# Designing a minibinder against RadA

The target is the bacterial DNA repair protein RadA.

Target sequence: MEESGLKEVANPSGLFLEKRASAVPGSVVCACLEGNRPLLVEMQALVARTPYGMPRRTAVGFDYNRVNMLLAILEKRLGMDFGTQDVYVNVVGGARVTEPAADLAVIAAIVSSYRNKPIMPGILAVGEVGLTGEVRRVGFVERRIKEAQNLGFQKFVIPSGNLSAKDASAGVIQVNTVEEALAVFFEK

Starting binder sequence: QEDEYEEALAALREAAREAEEAKGHGDEAFDEAISSLFRKAFRLLARLNARAARDRARRRRHQ

Predicted starting complex, target first:
Amino acid sequence: MEESGLKEVANPSGLFLEKRASAVPGSVVCACLEGNRPLLVEMQALVARTPYGMPRRTAVGFDYNRVNMLLAILEKRLGMDFGTQDVYVNVVGGARVTEPAADLAVIAAIVSSYRNKPIMPGILAVGEVGLTGEVRRVGFVERRIKEAQNLGFQKFVIPSGNLSAKDASAGVIQVNTVEEALAVFFEK
Amino acid sequence: QEDEYEEALAALREAAREAEEAKGHGDEAFDEAISSLFRKAFRLLARLNARAARDRARRRRHQ
Repeated sequence: MEESGLKEVANPSGLFLEKRASAVPGSVVCACLEGNRPLLVEMQALVARTPYGMPRRTAVGFDYNRVNMLLAILEKRLGMDFGTQDVYVNVVGGARVTEPAADLAVIAAIVSSYRNKPIMPGILAVGEVGLTGEVRRVGFVERRIKEAQNLGFQKFVIPSGNLSAKDASAGVIQVNTVEEALAVFFEK
Repeated sequence: QEDEYEEALAALREAAREAEEAKGHGDEAFDEAISSLFRKAFRLLARLNARAARDRARRRRHQ
């Protein structure tokens, strides 16, 4: 048996993620899964005033119906109004993200664009968001964090209870609600 | 400037319309091309928004 002590880096995460988390509003990195392996993926959202007609909702690389659900949660929990706002969501690099664990990152991207404020540099998020705004536990959290650390991220917003206190490293921030997560993302 | 911002927004709405029409095609190469258009539009609008925010902050400091 033994895993070799030195392994060539064959991590495909770099194919879908620009080197530095951008200081651009609307950009958030998620530690997604490709099969059973973690993959860092940049999610982009743009919220723009609807000039005329019905507001557009467009998602590429992410489920359109989940975007609409997340907008409803933001409207109810945060009082945001998307009735006159187009919302565009894009997964950078042509990746397709199908897991609910990306919910929290998509919400952060949408709110970042809505506020025209970038999130804190070097931070990422993973978590499913339920209809009442609760942040739900996701699988493989330790692996997702390890991959992100290997790529230089230092802070991680994850669901409360996904790691025990003994297993939580510095920079892990556990949250129960979407409001709590957003407070961390936009901390001065 | 406003004209530059309006042009960028119009380009994004057009790219979004094309992406919505493409959803029925199932062509990965086509989906990637549309994603590239979104990424370019995002970068441009984000740059224009950041410039405007810096200009507002500068004016407040010179009062």

All structures and effects on binding here are a prediction model's presumably reasonable guesses, and none has been measured.

1. The starting binder has no reliable placement on RadA. What do E20D/A46M, one in each of its two helices, do? Predicted affinity increases, making this variant the current lead. D20 forms a salt bridge with target R56, and M46 rests against target V24, G26 and Q44. A charge pair and a longer nonpolar side chain may each anchor a helix, though their contributions cannot be separated.

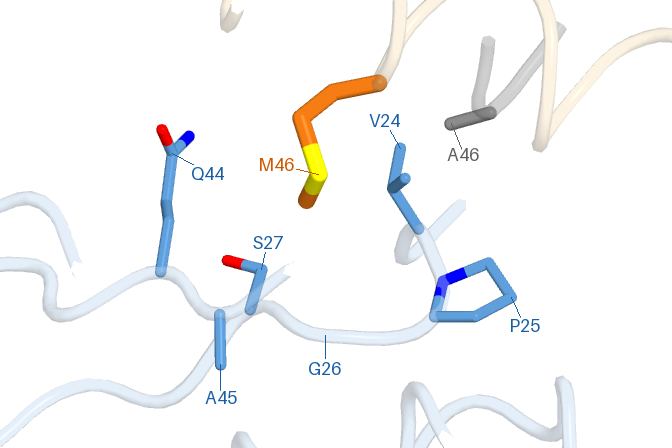
A46M, with the old side chain in gray, the new one in orange, and target residues including V24, G26 and Q44 in blue. The close-ups each come from a single predicted structure, whose polar contacts are dashed; a bond that most other predictions lack is treated as absent in the text.

2. Binder A16 touches target T58 and Y88, F38 covers T58, V60, Y88 and N90, and F42 meets Q44, A45, L46, Y88 and N90. How does A16S/F38E/F42Y fare? It comes out far behind in the prediction, with no dependable binding arrangement. All three substitutions add polarity against the target's strands, and burying a charge at position 38 may be especially costly.

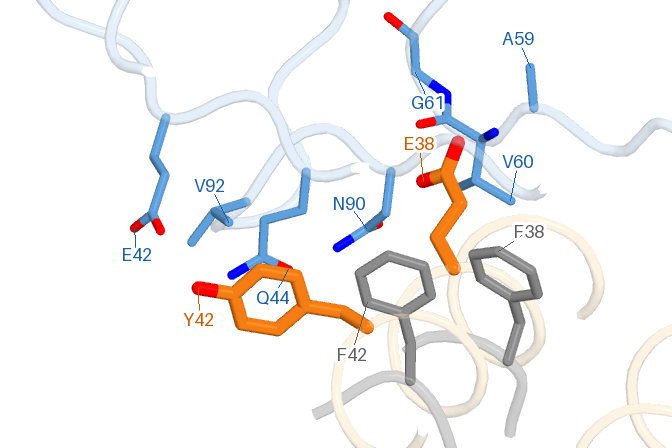
F38E/F42Y laid onto the current lead's pose, near target Q44, V60 and N90.

3. What follows from R13L/A16Q/R17D/F42R, given that binder R13 touches target P51 and pairs with D86, R17 lies against target R56, and A16 and F42 face the strands? Predicted affinity falls sharply, and the model cannot place the binder with confidence. Losing a salt bridge, crowding position 16 and putting a charge in a packed site could all contribute.

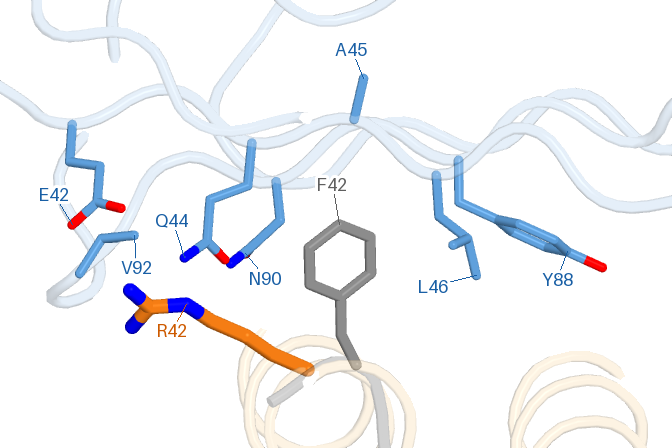
F42R laid onto the current lead's pose, near target Q44, L46 and Y88.

4. Binder R39 leans on target N90 and hydrogen-bonds to it, while A16 sits against target T58 and Y88. What is the effect of A16Q/R39F? The variant is much less likely to bind, by the model, and its placement is uncertain. Glutamine may be too large for position 16, and a phenylalanine side chain cannot supply the hydrogen bond.

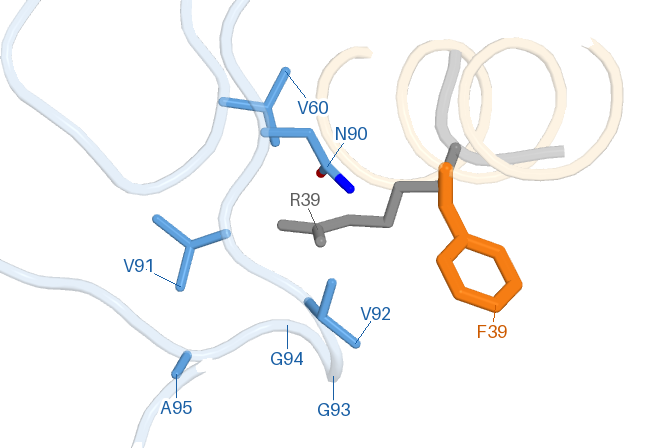
R39F laid onto the current lead's pose, near target V60, N90 and V91.

5. How does F42M/R43Q compare, when binder F42 lies across target Q44, A45, L46, Y88 and N90, and R43 has no lasting contact? It comes out ahead in the prediction and becomes the current lead. M42 keeps the same neighbors, Q43 finds no steady partner, and binder F38 now reaches target V89. Flexible methionine may let the helix settle better than a rigid ring does, but neither substitution is tested alone.

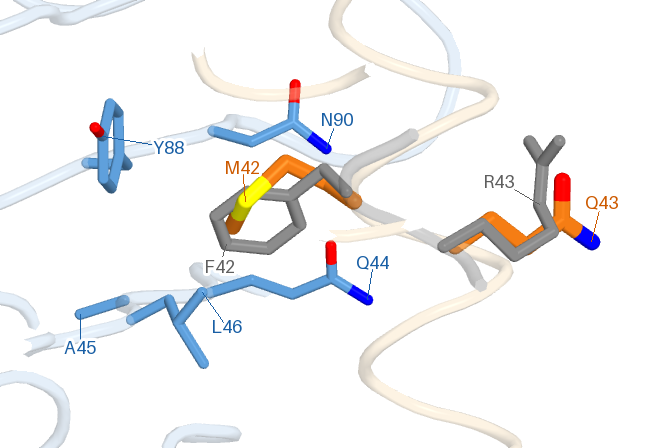
F42M/R43Q with target Q44, A45, L46, Y88 and N90.

6. Binder A19 only grazes target T58, and A53 has no regular partner. What happens with A19M/A53Y? Predicted affinity rises, and both substitutions are carried forward. M19 lies on target T58 and V60, and Y53 on target A23, P25 and P118. The added packing plausibly outweighs two losses: a hydrogen bond from binder D20 to target T58, and the contact of F38 with target V89.

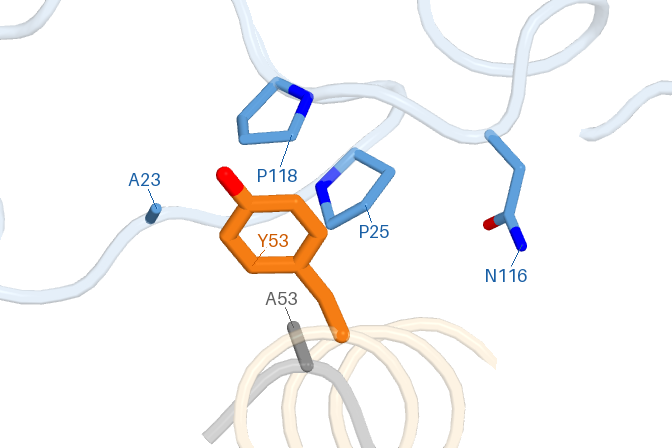
A53Y with target A23, P25, N116 and P118.

7. Where does L12M/N49V land, with binder L12 resting on target Y88 and N49 just brushing target P25 and L46? It finishes far behind the current lead in the prediction, without a trustworthy pose. Leucine's branched shape may suit Y88 better than methionine does, although this pair alone cannot show which substitution is responsible.

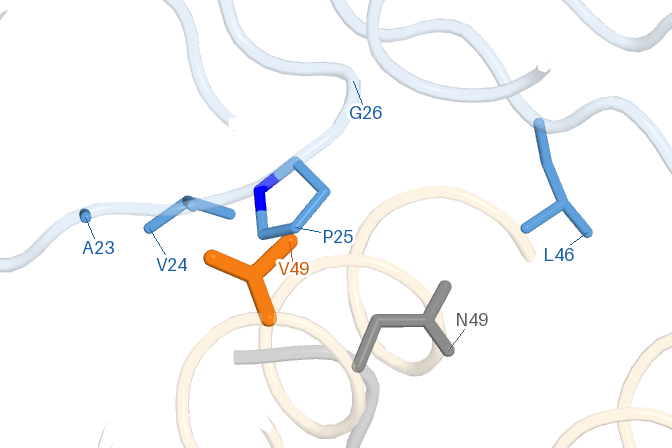
N49V laid onto the current lead's pose, near target P25 and L46.

8. Binder R39 now only skims target V60 and N90, and binder R56 hydrogen-bonds to the backbone of target N116. What does R39Q/R56E do? Predicted affinity stays about level, so the current lead stands. Q39 fits against V60 and N90 and hydrogen-bonds to N90 and the backbone of target V91, while E56 loses hold of N116. A gain at one site may cancel a loss at the other.

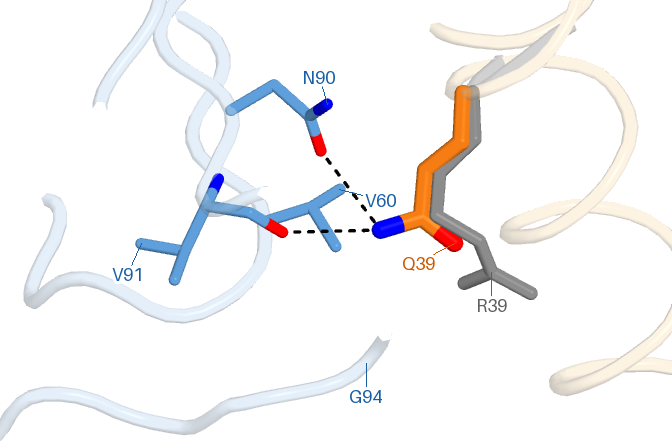
R39Q with target V60, N90, V91 and G94.

9. Binder R13 touches target P51, forms a salt bridge with D86 and hydrogen-bonds to the R49 backbone, while binder F38 covers target T58, V60, Y88 and N90. How does R13E/F38L turn out? Predicted affinity decreases steeply, and no convincing complex emerges. Glutamate would likely repel D86, and leucine may cover too little of the strands.

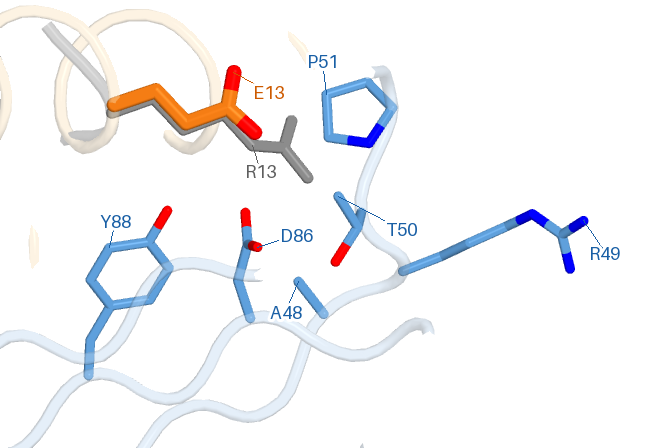
R13E laid onto the current lead's pose, near target R49, P51 and D86.

10. Neither Q1, at the binder's tip, nor I34, in its second helix, holds a steady contact with RadA. What comes of Q1N/I34A? The variant is about as likely to bind, by the model, and is not kept. Binder R39 gains some packing against target V60, but neither new residue engages the target, which probably explains the even result.

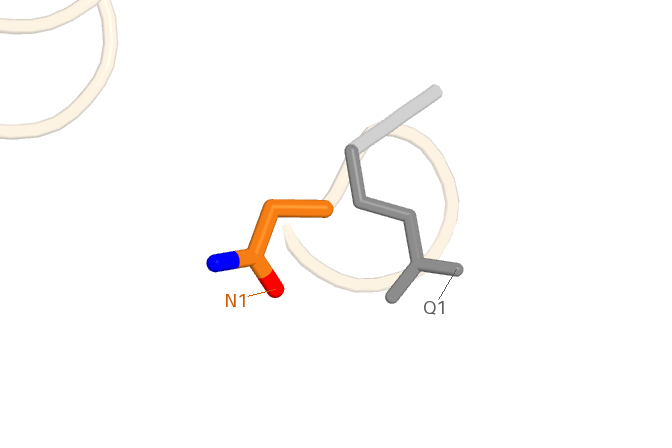
Q1N, with no target residue close enough to be drawn.

11. What about M46Y/A50I, where binder M46 meets target V24, G26 and Q44, and A50 also touches V24? The variant comes out far behind in the prediction. Y46 contacts target V24, S27 and Q44 and hydrogen-bonds to the R20 backbone, I50 stays on V24, and R39 gains packing on target V60. However, binder F38 loses target N90, and M42 loses target A45 and Y88. The extra bulk may lever the helix away from the strands.

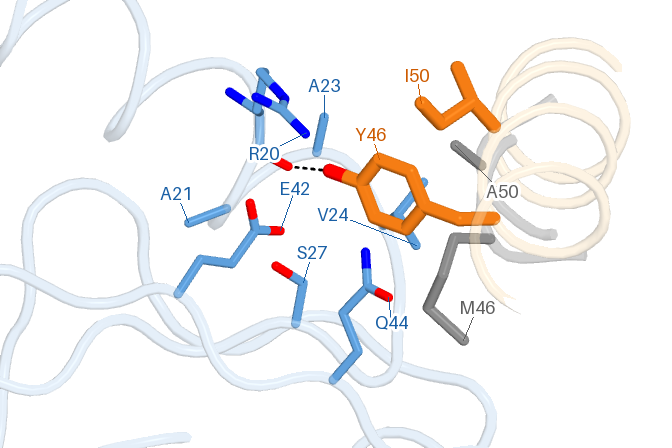
M46Y/A50I with target R20, V24, S27 and Q44.

12. Binder D31 has no stable contact, R39 lightly touches target V60 and N90, and N49 grazes target P25 and L46. How does D31L/R39Q/N49V fare? Predicted affinity increases, giving a new current lead. Q39 again settles on V60 and N90, hydrogen-bonding to N90 and the target's V91 backbone. V49 rests on P25, and L31 finds no partner. Binder F38 loses target N90, and Y53 loses target A23. The glutamine's bonds may pay off now that binder R56 is retained, though the credit cannot be divided. Since V49 is tolerated here, L12M is the likelier cause of variant 7's drop.

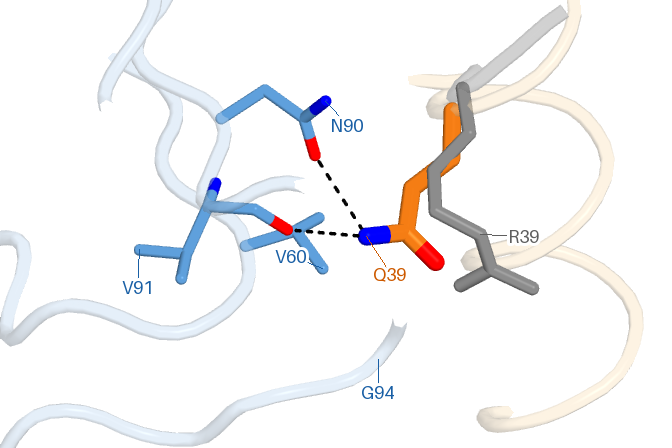
R39Q beside target V60, N90, V91 and G94.

13. What does H25A/S35T do, when binder H25 makes no consistent contact and S35 lies against target V60? The model finds binding much less likely and offers no reliable pose. Threonine adds only a methyl group, but its branching may crowd V60 or strain the helix.

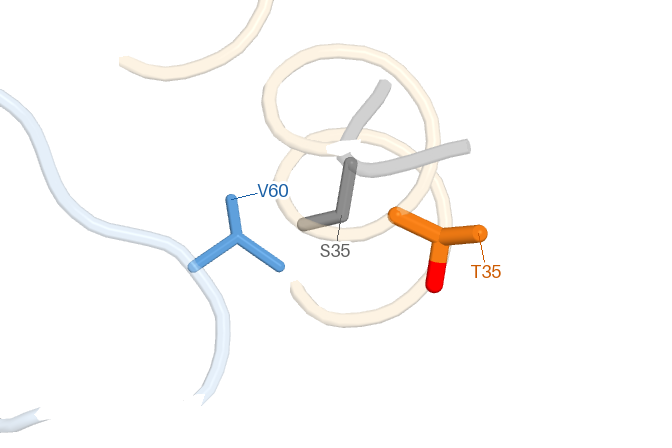
S35T laid onto the current lead's pose, near target V60.

14. Binder R17 just reaches target R56, and F38 sits on target T58, V60 and Y88. What results from R17Q/F38I? Predicted affinity falls a long way, leaving the binder without a clear placement. Glutamate, leucine and isoleucine at position 38 have each accompanied a large drop. This suggests that the broad aromatic ring matters, although other substitutions came along each time.

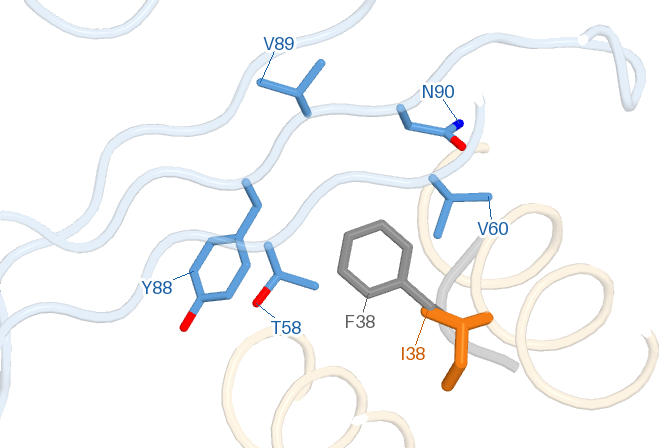
F38I laid onto the current lead's pose, near target T58, V60 and Y88.

15. Binder L12 and A16 both touch target Y88, with A16 also on T58. Binder Q39 hydrogen-bonds to target N90 and V91, and A50 meets target V24. How does L12V/A16K/Q39M/A50L compare? It trails far behind in the prediction, and its pose is unresolved. Valine may fall short of Y88, lysine and leucine may overfill alanine-sized spaces, and methionine cannot reproduce glutamine's hydrogen bonds.

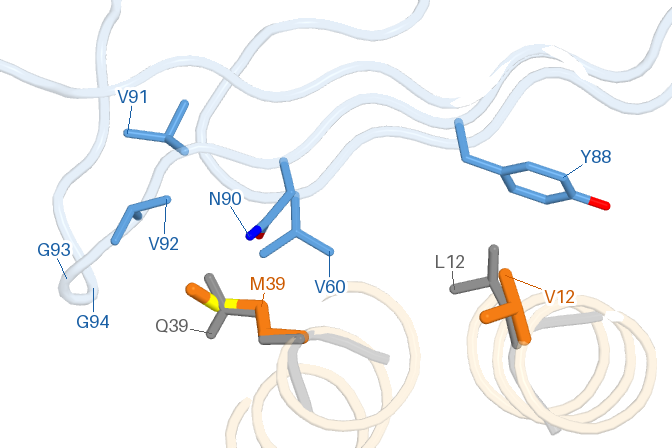
L12V/Q39M laid onto the current lead's pose, near target Y88, N90 and V91.

16. Of binder H25, I34, A50 and R61, only A50 has a steady contact, with target V24. What is the effect of H25A/I34A/A50G/R61N? Predicted affinity rises, and the variant becomes the current lead. G50 scarcely reaches V24 and the other new residues have no regular partners, so the contacts do not explain the gain. The tolerance of H25A here points to S35T as the likelier problem in variant 13.

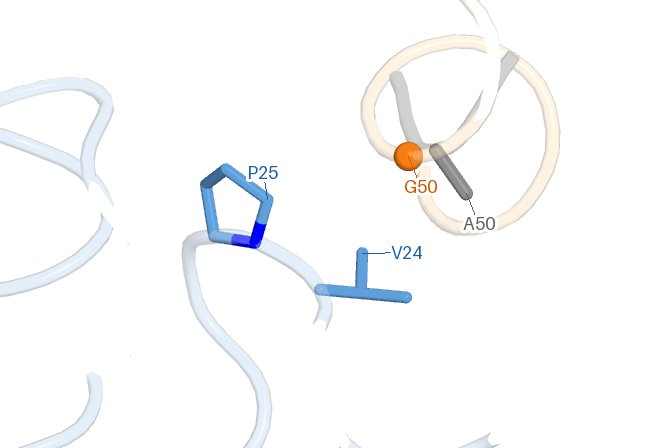
A50G with target V24 and P25.

Variant 16 is the best design overall, far ahead of the start in the prediction and with a confidently modelled interface.

Final binder sequence: QEDEYEEALAALREAAREMDEAKGAGDEAFLEAASSLFQKAMQLLMRLVGRAYRDRARRRNHQ

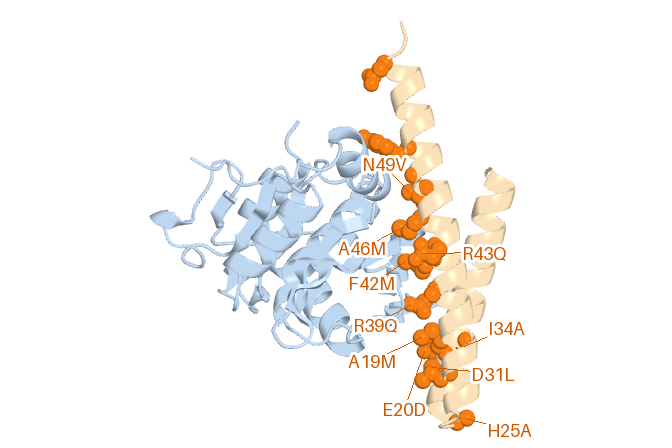
The whole final complex, with RadA in pale blue, the binder in pale orange and the side chains that differ from the start as orange spheres.

The predictions favor a largely nonpolar binder face across RadA's strands: aromatic F38 on target T58, V60, Y88 and V89, flexible M42 and M46 around target Q44 and L46, and M19 on target T58 and V60. Binder L9 and L12 add packing on target A48 and Y88, respectively. Binder V49 and Y53 extend the face to the target's P25 loop, with Y53 also reaching P118.

Around that face, they favor matched polar groups: positive R13 for target D86, negative D20 for target R56, Q39 for target N90 and the V91 backbone, and Q43, which hydrogen-bonds to target Q44 in the final model.

They also favor small residues at binder positions 16, 35 and 50. Because every variant combines substitutions, the things to avoid are inferences: added bulk at those sites, a large ring at 46, charge at 38 or 42, and the loss of L12, R13, the ring at 38 or hydrogen bonding at 39.